Interviewer: The target is the circadian clock protein KaiB from Hymenobacter: MAEAATPLEEDLSFVPEYDLQLYIAGSSPTSMRALDNLRAICAQYLSGRHQLAVVDLHQHPERASEDEVLGVPMLLKKRPGLVRRLVGDLSNRDRVLKALGLL

The starting binder is a nanobody, numbered sequentially along its chain: QVQLQESGGGLVQAGGSLRLSCAASGSGLRPFGDGWYRQAPGKQRELLASIFSNGITTYADSVKDRFTISRDNAKNTVYLQINSLKPEDTAVYYCNSLAEGASGDFRLYWGQGTQVTVSS

The predicted pose of the binder on its target:
């Protein structure tokens, strides 16, 4: 891909429809499971339609209160629609899909 | 921006092996966790294996005895060794990486995919 694609990335039309954050506590087994589960769902249902950020509360403990983190791991759907929070390792696929508005 | 390039796919006979590579380039390369996925024709993309910056690996049950994920930090490259290949392993294989963004969070980047075809 040539560098010419960079100007298109500045166009607001390239803002992904789904804006997702996952809050974790270091590399705990539960956090790693949540990340694997979330990335699998994003790959299956949201390919090309999402951005995902991971916030490690061991590195950024101030984000727990600032972002009203209810527990870890926690999925936060910032867009589209209403903000949704889902705590846990995200192993229940149907619950995650419902929180994302996909079921 | 981080860019990912998969390579190492191709045509192989059943029982054979391939090593897939996913090379990362760009600014801000501080990987947290990398994954390998595949998508067969008419199927959804599935997670096969993950490797995290602490060295821990995870595998889908369907591949845990035949596939091995590893990482060469000096090359910013993650590998998937796929052994004892079967025709049902035929798919496009994708990598992704969580790498540090400007705000100190980790952002997800995807590669373009590499085709693996296993003949009987």
């Amino acid at each position: 891909m040539a560098e010419a694609a960079t100007p298109l990335e500045e166009d607001l039309s390239f803002v992904p429809e789904y804006d997702l954050q996952l809050y974790i506590a270091g590399s705990s087994p539960t956090s790693m499971r949540a990340l694997d589960n979330l990335r699998a769902i994003c790959a299956q249902y949201l390919s090309g339609r999402h951005q995902l950020a991971v916030v490690d509360l061991h590195q950024h403990p101030e984000r727990a209160s600032e972002d009203e983190v209810l527990g870890v791991p926690m999925l936060l759907k910032k867009r589209p629609g209403l903000v949704r929070r889902l705590v846990g390792d995200l192993s229940n696929r149907d619950r995650v899909l419902k929180a994302l508005g996909l079921l | 921006q981080v860019q990912l390039q998969e390579s190492g796919g191709g045509l192989v006979q059943a029982g054979g092996s391939l090593r897939l590579s996913c090379a990362a380039s760009g600014s801000g390369l501080r990987p947290f966790g990398d994954g390998w996925y595949r998508q067969a024709p008419g199927k959804q993309r599935e997670l096969l294996a993950s490797i995290f910056s602490n060295g821990i690996t995870t595998y889908a049950d369907s591949v845990k005895d035949r596939f091995t994920i590893s990482r060469d930090n000096a090359k910013n490259t993650v590998y998937l060794q796929i052994n004892s290949l079967k025709p049902e392993d035929t798919a496009v294989y994708y990598c992704n990486s969580l790498a540090e963004g400007a705000s100190g969070d980790f952002r997800l980047y995807w590669g373009q995919g590499t085709q693996v075809t296993v003949s009987s």

Where do they meet?

Designer: The nanobody covers a target helix carrying M32, L35, D36 and R39, while its CDR3 runs alongside the target strand around L52 and V54. All structures and outcomes here are computed predictions, untested by experiment.

Interviewer: Start with the binder mutations F to Y at position 52, D to E at 105 and F to Y at 106.

Designer: The modelled interface improves greatly, and this variant becomes the baseline. In CDR2, Y52 keeps the ring's packing and adds hydrogen bonds to target D36 and R39. In CDR3, the longer E105 reaches target R63 for a salt bridge and Q21 for a hydrogen bond, while Y106 gains a hydrogen bond to target Q59. Added polar reach probably helps, but the credit cannot be divided.

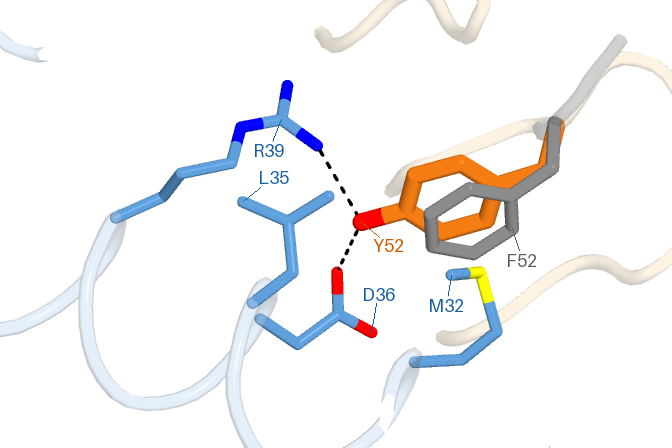
F to Y at position 52 beside target M32, L35, D36 and R39, with the old side chain gray, the new one orange and the target blue. Dashes in these pictures mark polar contacts in a single prediction; some don't hold up in repeat predictions, and the text doesn't count them.

Interviewer: What about L to E at position 98?

Designer: It ranks far lower. This CDR3 leucine rests against target L35 and R39, whereas glutamate finds no lasting partner and the pose shifts. The spot seems to need a hydrophobic group, despite the nearby arginine.

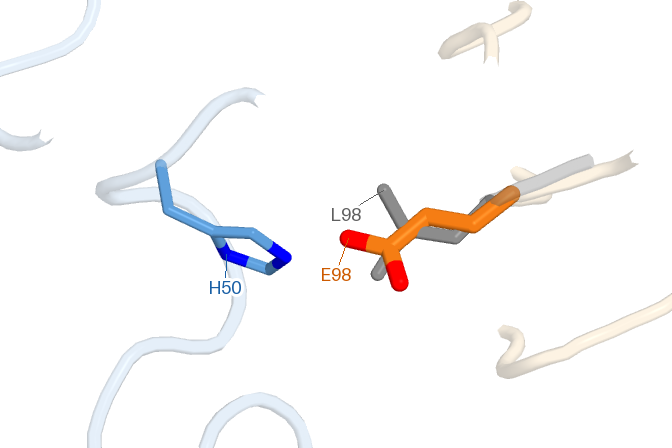
L to E at position 98 with target H50, the old binder laid onto the new pose.

Interviewer: And D to L at position 34 with Y to S at 106?

Designer: The pair is predicted to be very harmful, leaving no reliable placement for the binder. Its D34, in CDR1, only grazes target R39, but Y106 engages target V54 and Q59. Losing that ring may matter, though either mutation could be responsible.

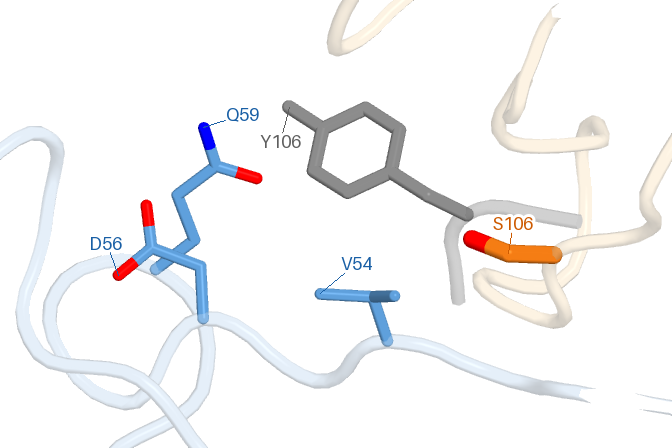
Y to S at position 106, laid onto the earlier pose, with target V54, D56 and Q59.

Interviewer: S to D at position 50, N to I at 54 and L to G at 98?

Designer: They underperform badly in silico, and the binding mode becomes uncertain. In the baseline, CDR2's S50 hydrogen-bonds to target D36 and R39, and its N54 touches target S27. Aspartate might repel target D36, and glycine removes the packing side chain at 98.

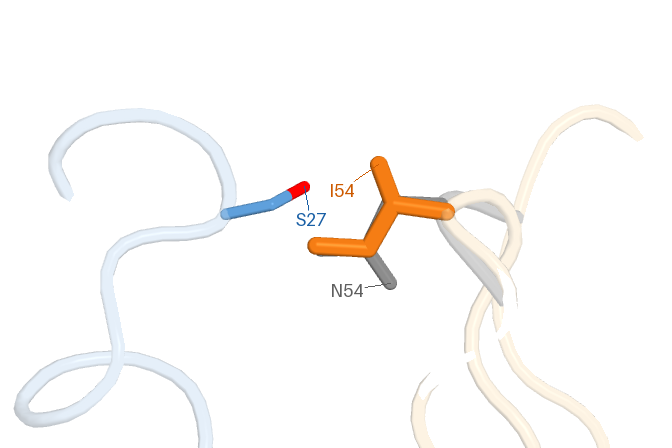
N to I at position 54, laid onto the earlier pose, with target S27.

Interviewer: How do N to D at position 54, R to K at 107 and L to W at 108 fare?

Designer: The modelled interface deteriorates sharply, with no trustworthy arrangement. Binder R107 and L108 normally lie against target A53 and L52, respectively. Tryptophan may crowd that strand, but these mutations cannot be separated.

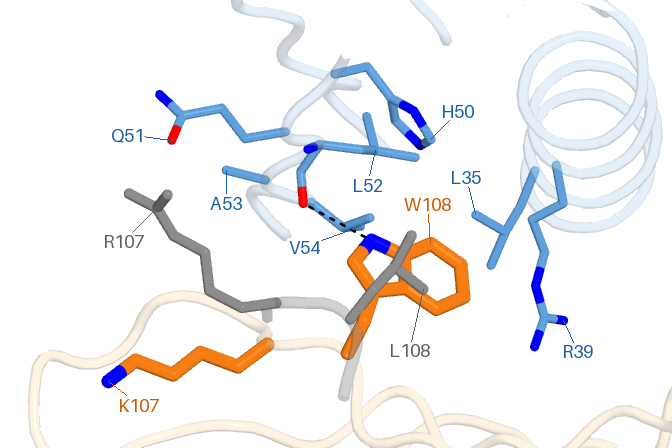
L to W at position 108 and R to K at 107, near target R39 and H50 through V54.

Interviewer: Take S to K at position 50 with R to L at 107.

Designer: That is expected to reduce affinity greatly, and the complex is poorly defined. Lysine could complement target D36, but it is much longer than serine and would approach the positive target R39. Replacing the arginine over target A53 may also contribute.

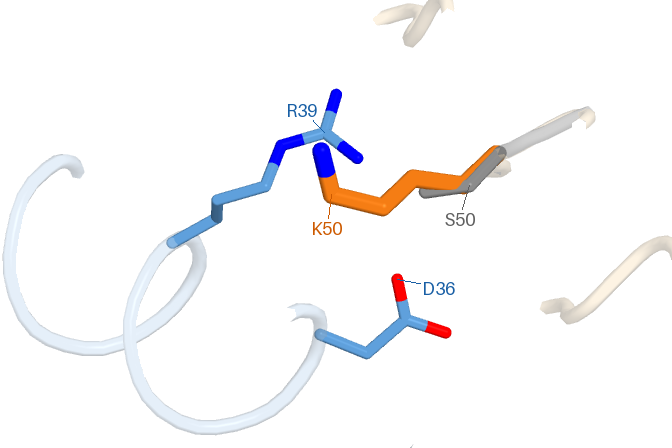
S to K at position 50, laid onto the earlier pose, with target D36 and R39.

Interviewer: What of S to H at position 50, Y to K at 52 and L to E at 98?

Designer: This variant ranks far lower, without a dependable fit. It replaces both CDR2 side chains bonded to target D36 and R39, and includes the glutamate that is already very harmful alone in the predictions.

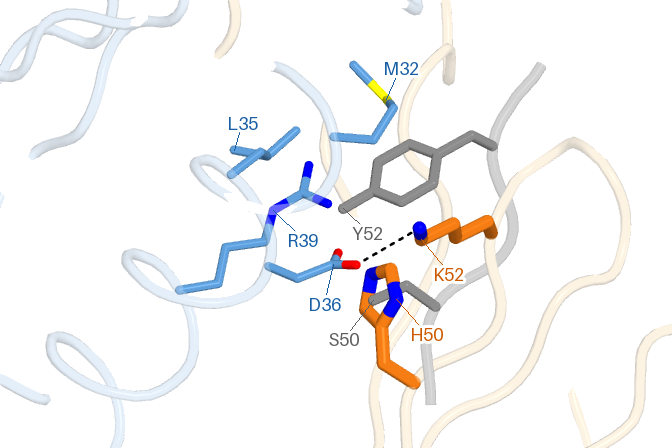
Y to K at position 52 and S to H at 50, with target M32, L35, D36 and R39.

Interviewer: F to L at position 32 and T to G at 58?

Designer: Together they are predicted to be helpful and become the baseline. In CDR1, L32 retains the ring's contacts with target I24 and L35 but leaves M32. Glycine gives up the threonine's hydrogen bond to target D36, while nearby binder I56 settles against target P29 and M32. The S50 bond to target R39 and the E105 bond to target Q21 also disappear. Smaller side chains may let the loops seat better, though the contacts offer no clear explanation.

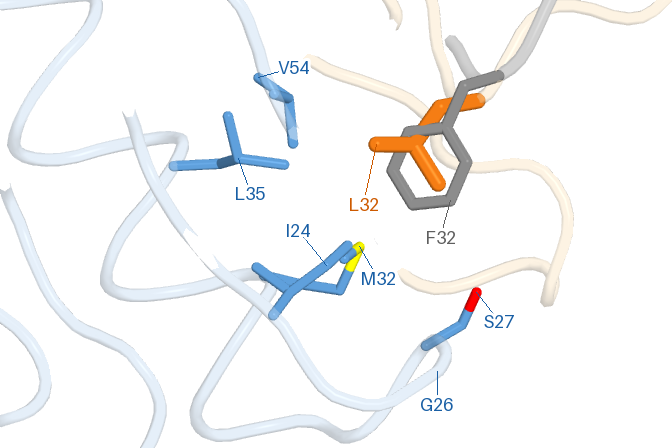
F to L at position 32, with target I24, G26, S27, M32, L35 and V54.

Interviewer: What does L to E at position 108 do?

Designer: It outperforms the baseline in silico and replaces it. Glutamate still lies against target L52 and adds a hydrogen bond to target H50, while binder L32 gains contact with target V54. A carbon stem with a polar tip appears to suit this spot.

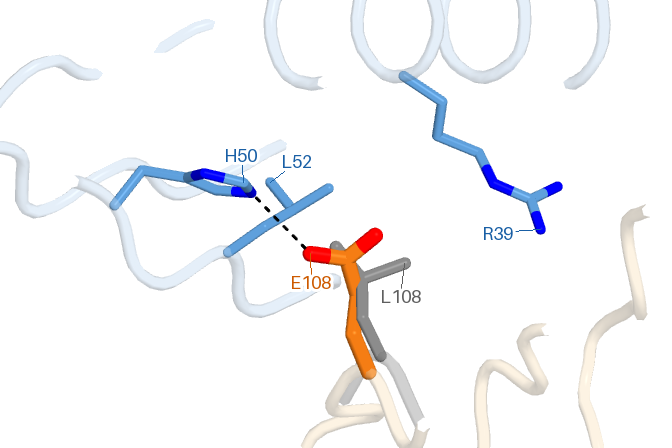
L to E at position 108, with target R39, H50 and L52.

Interviewer: And Y to F at position 106 with E to L at 108?

Designer: The modelled interface deteriorates. Packing survives, but the hydrogen bonds to target Q59 and H50 vanish. Undoing the gain at 108 could explain this alone, so the tyrosine hydroxyl's value remains uncertain.

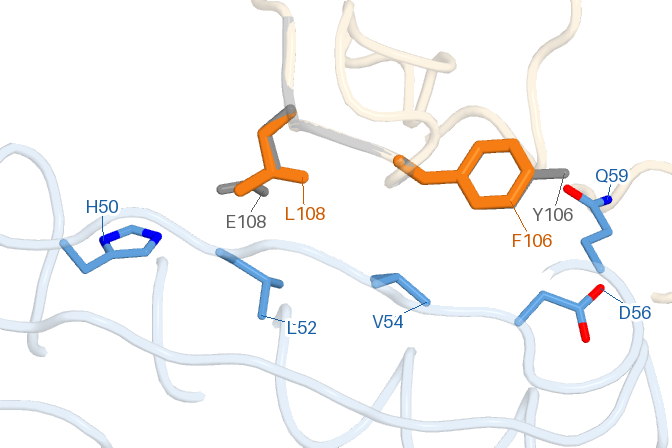
Y to F at position 106 and E to L at 108, with target H50, L52, V54, D56 and Q59.

Interviewer: L to S at position 98 and E to R at 100?

Designer: These are expected to reduce affinity. Serine only skims target L35 and R39. Arginine reaches target Q59, where the glutamate had no stable partner, but binder Y106 loses its bond there. Even a new salt bridge from binder E108 to target R39 apparently cannot compensate.

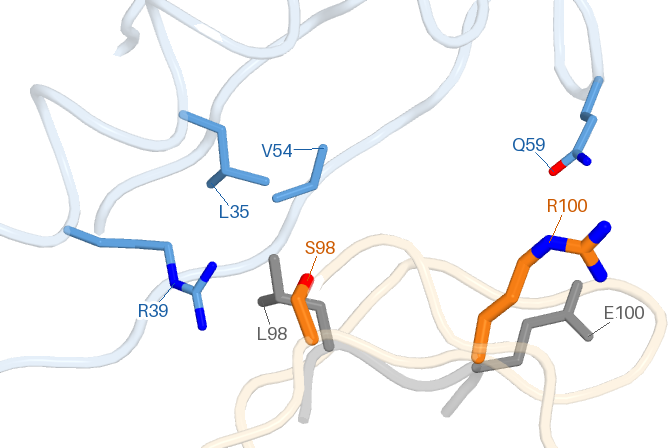
L to S at position 98 and E to R at 100, with target L35, R39, V54 and Q59.

Interviewer: What happens with Y to P at position 106?

Designer: It is predicted to be very harmful. Contact with target V54 persists, including backbone bonding, but the bond to Q59 goes. Binder G104 also releases target H60, and binder E105 leaves target A53, suggesting that proline distorts this stretch of CDR3.

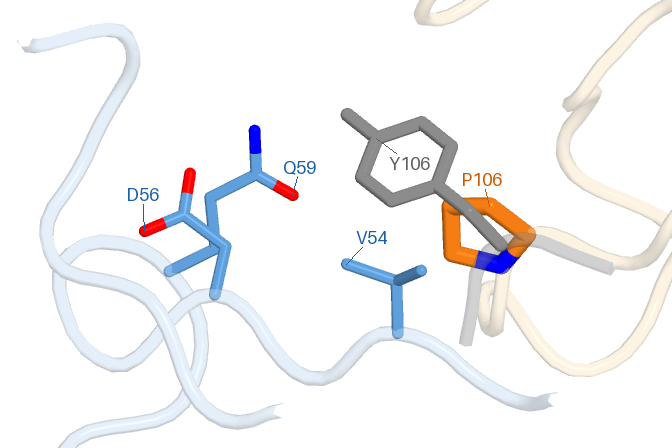
Y to P at position 106, with target V54, D56 and Q59.

Interviewer: Consider L to I at position 98, with E to D at both 105 and 108.

Designer: The variant ranks lower. Isoleucine keeps target R39 but loses L35, and the shorter aspartates forfeit the salt bridge to target R63 and the hydrogen bond to target H50. Charge is unchanged, so reach and shape probably matter.

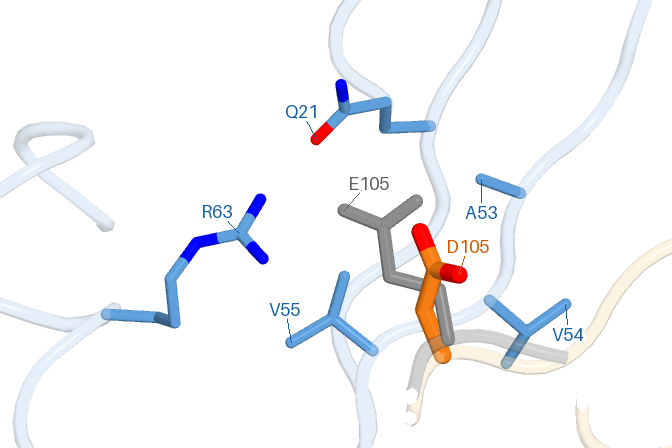
E to D at position 105, with target Q21, A53, V54, V55 and R63.

Interviewer: N to E at position 54?

Designer: That is predicted to be harmless, with no real gain, so the baseline stays. The asparagine hydrogen-bonds to the backbone of target S27, while glutamate makes no consistent contact. That bond seems dispensable.

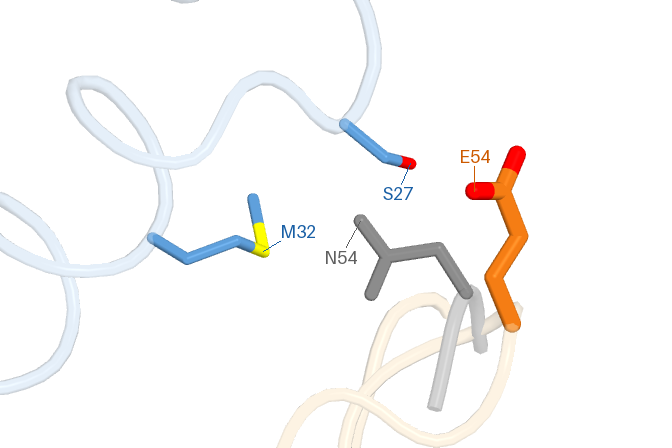
N to E at position 54, with target S27 and M32.

Interviewer: And N to R at position 54?

Designer: It ranks about level, and the baseline again stays. Arginine also lacks a regular partner, though binder S53 now bonds to target S27. Tolerance of either charge suggests an exposed position.

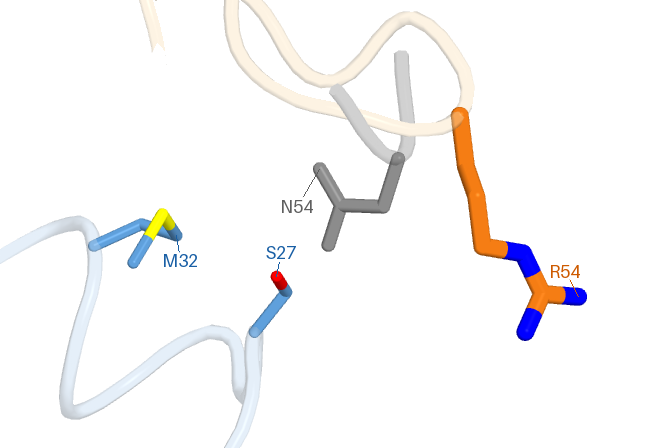
N to R at position 54, with target S27 and M32.

Interviewer: G to Q at position 35, S to E at 50 and S to V at 53?

Designer: They underperform severely in silico. CDR1's new glutamine bonds to target R39, but framework Y37 loses its bond there, and framework contacts with target A43 and Q44 thin out. Valine merely brushes target S27 and M32. Binder E50 trades a hydrogen bond to target D36 for a close approach of like charges, a plausible culprit.

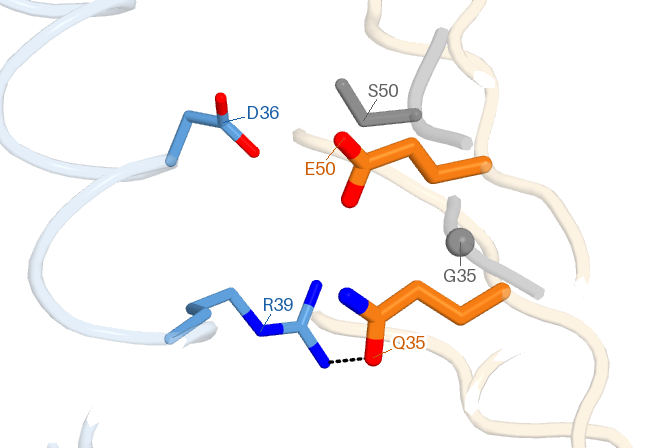
S to E at position 50 and G to Q at 35, with target D36 and R39.

Interviewer: Which design is best overall?

Designer: The baseline carrying L32, Y52, G58, E105, Y106 and E108 ranks far above the start, with a confidently predicted interface: QVQLQESGGGLVQAGGSLRLSCAASGSGLRPLGDGWYRQAPGKQRELLASIYSNGITGYADSVKDRFTISRDNAKNTVYLQINSLKPEDTAVYYCNSLAEGASGEYREYWGQGTQVTVSS

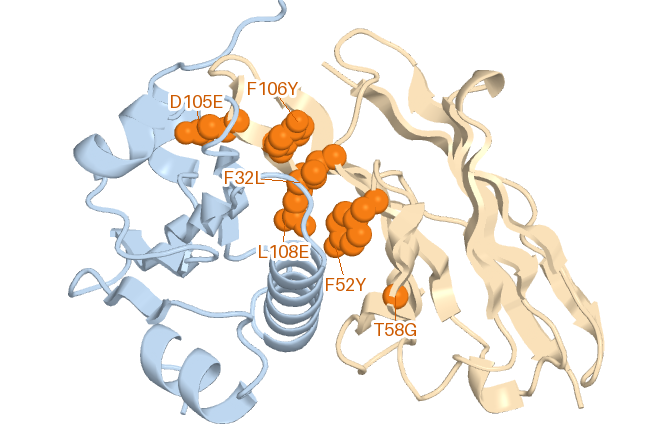
The final complex, target pale blue and binder pale orange, with side chains that differ from the start as orange spheres.

Interviewer: What does this target want from a binder?

Designer: The predictions favor hydrophobic side chains against target L35, supplied by leucines at binder positions 32 and 98, and hydrogen-bonding groups for target D36 and R39, supplied by Y52, S50, Y37 and N96. Along the target strand, they favor Y106 pairing with V54, flanked by glutamates at 105 and 108 long enough to reach target R63 and H50. Binder position 54 tolerates either charge.

They disfavor glutamate at 98 and proline at 106. On evidence from combined mutations, it also seems best to avoid small residues at 98, shorter acids at 105 and 108, and anything bulky or charged at 50.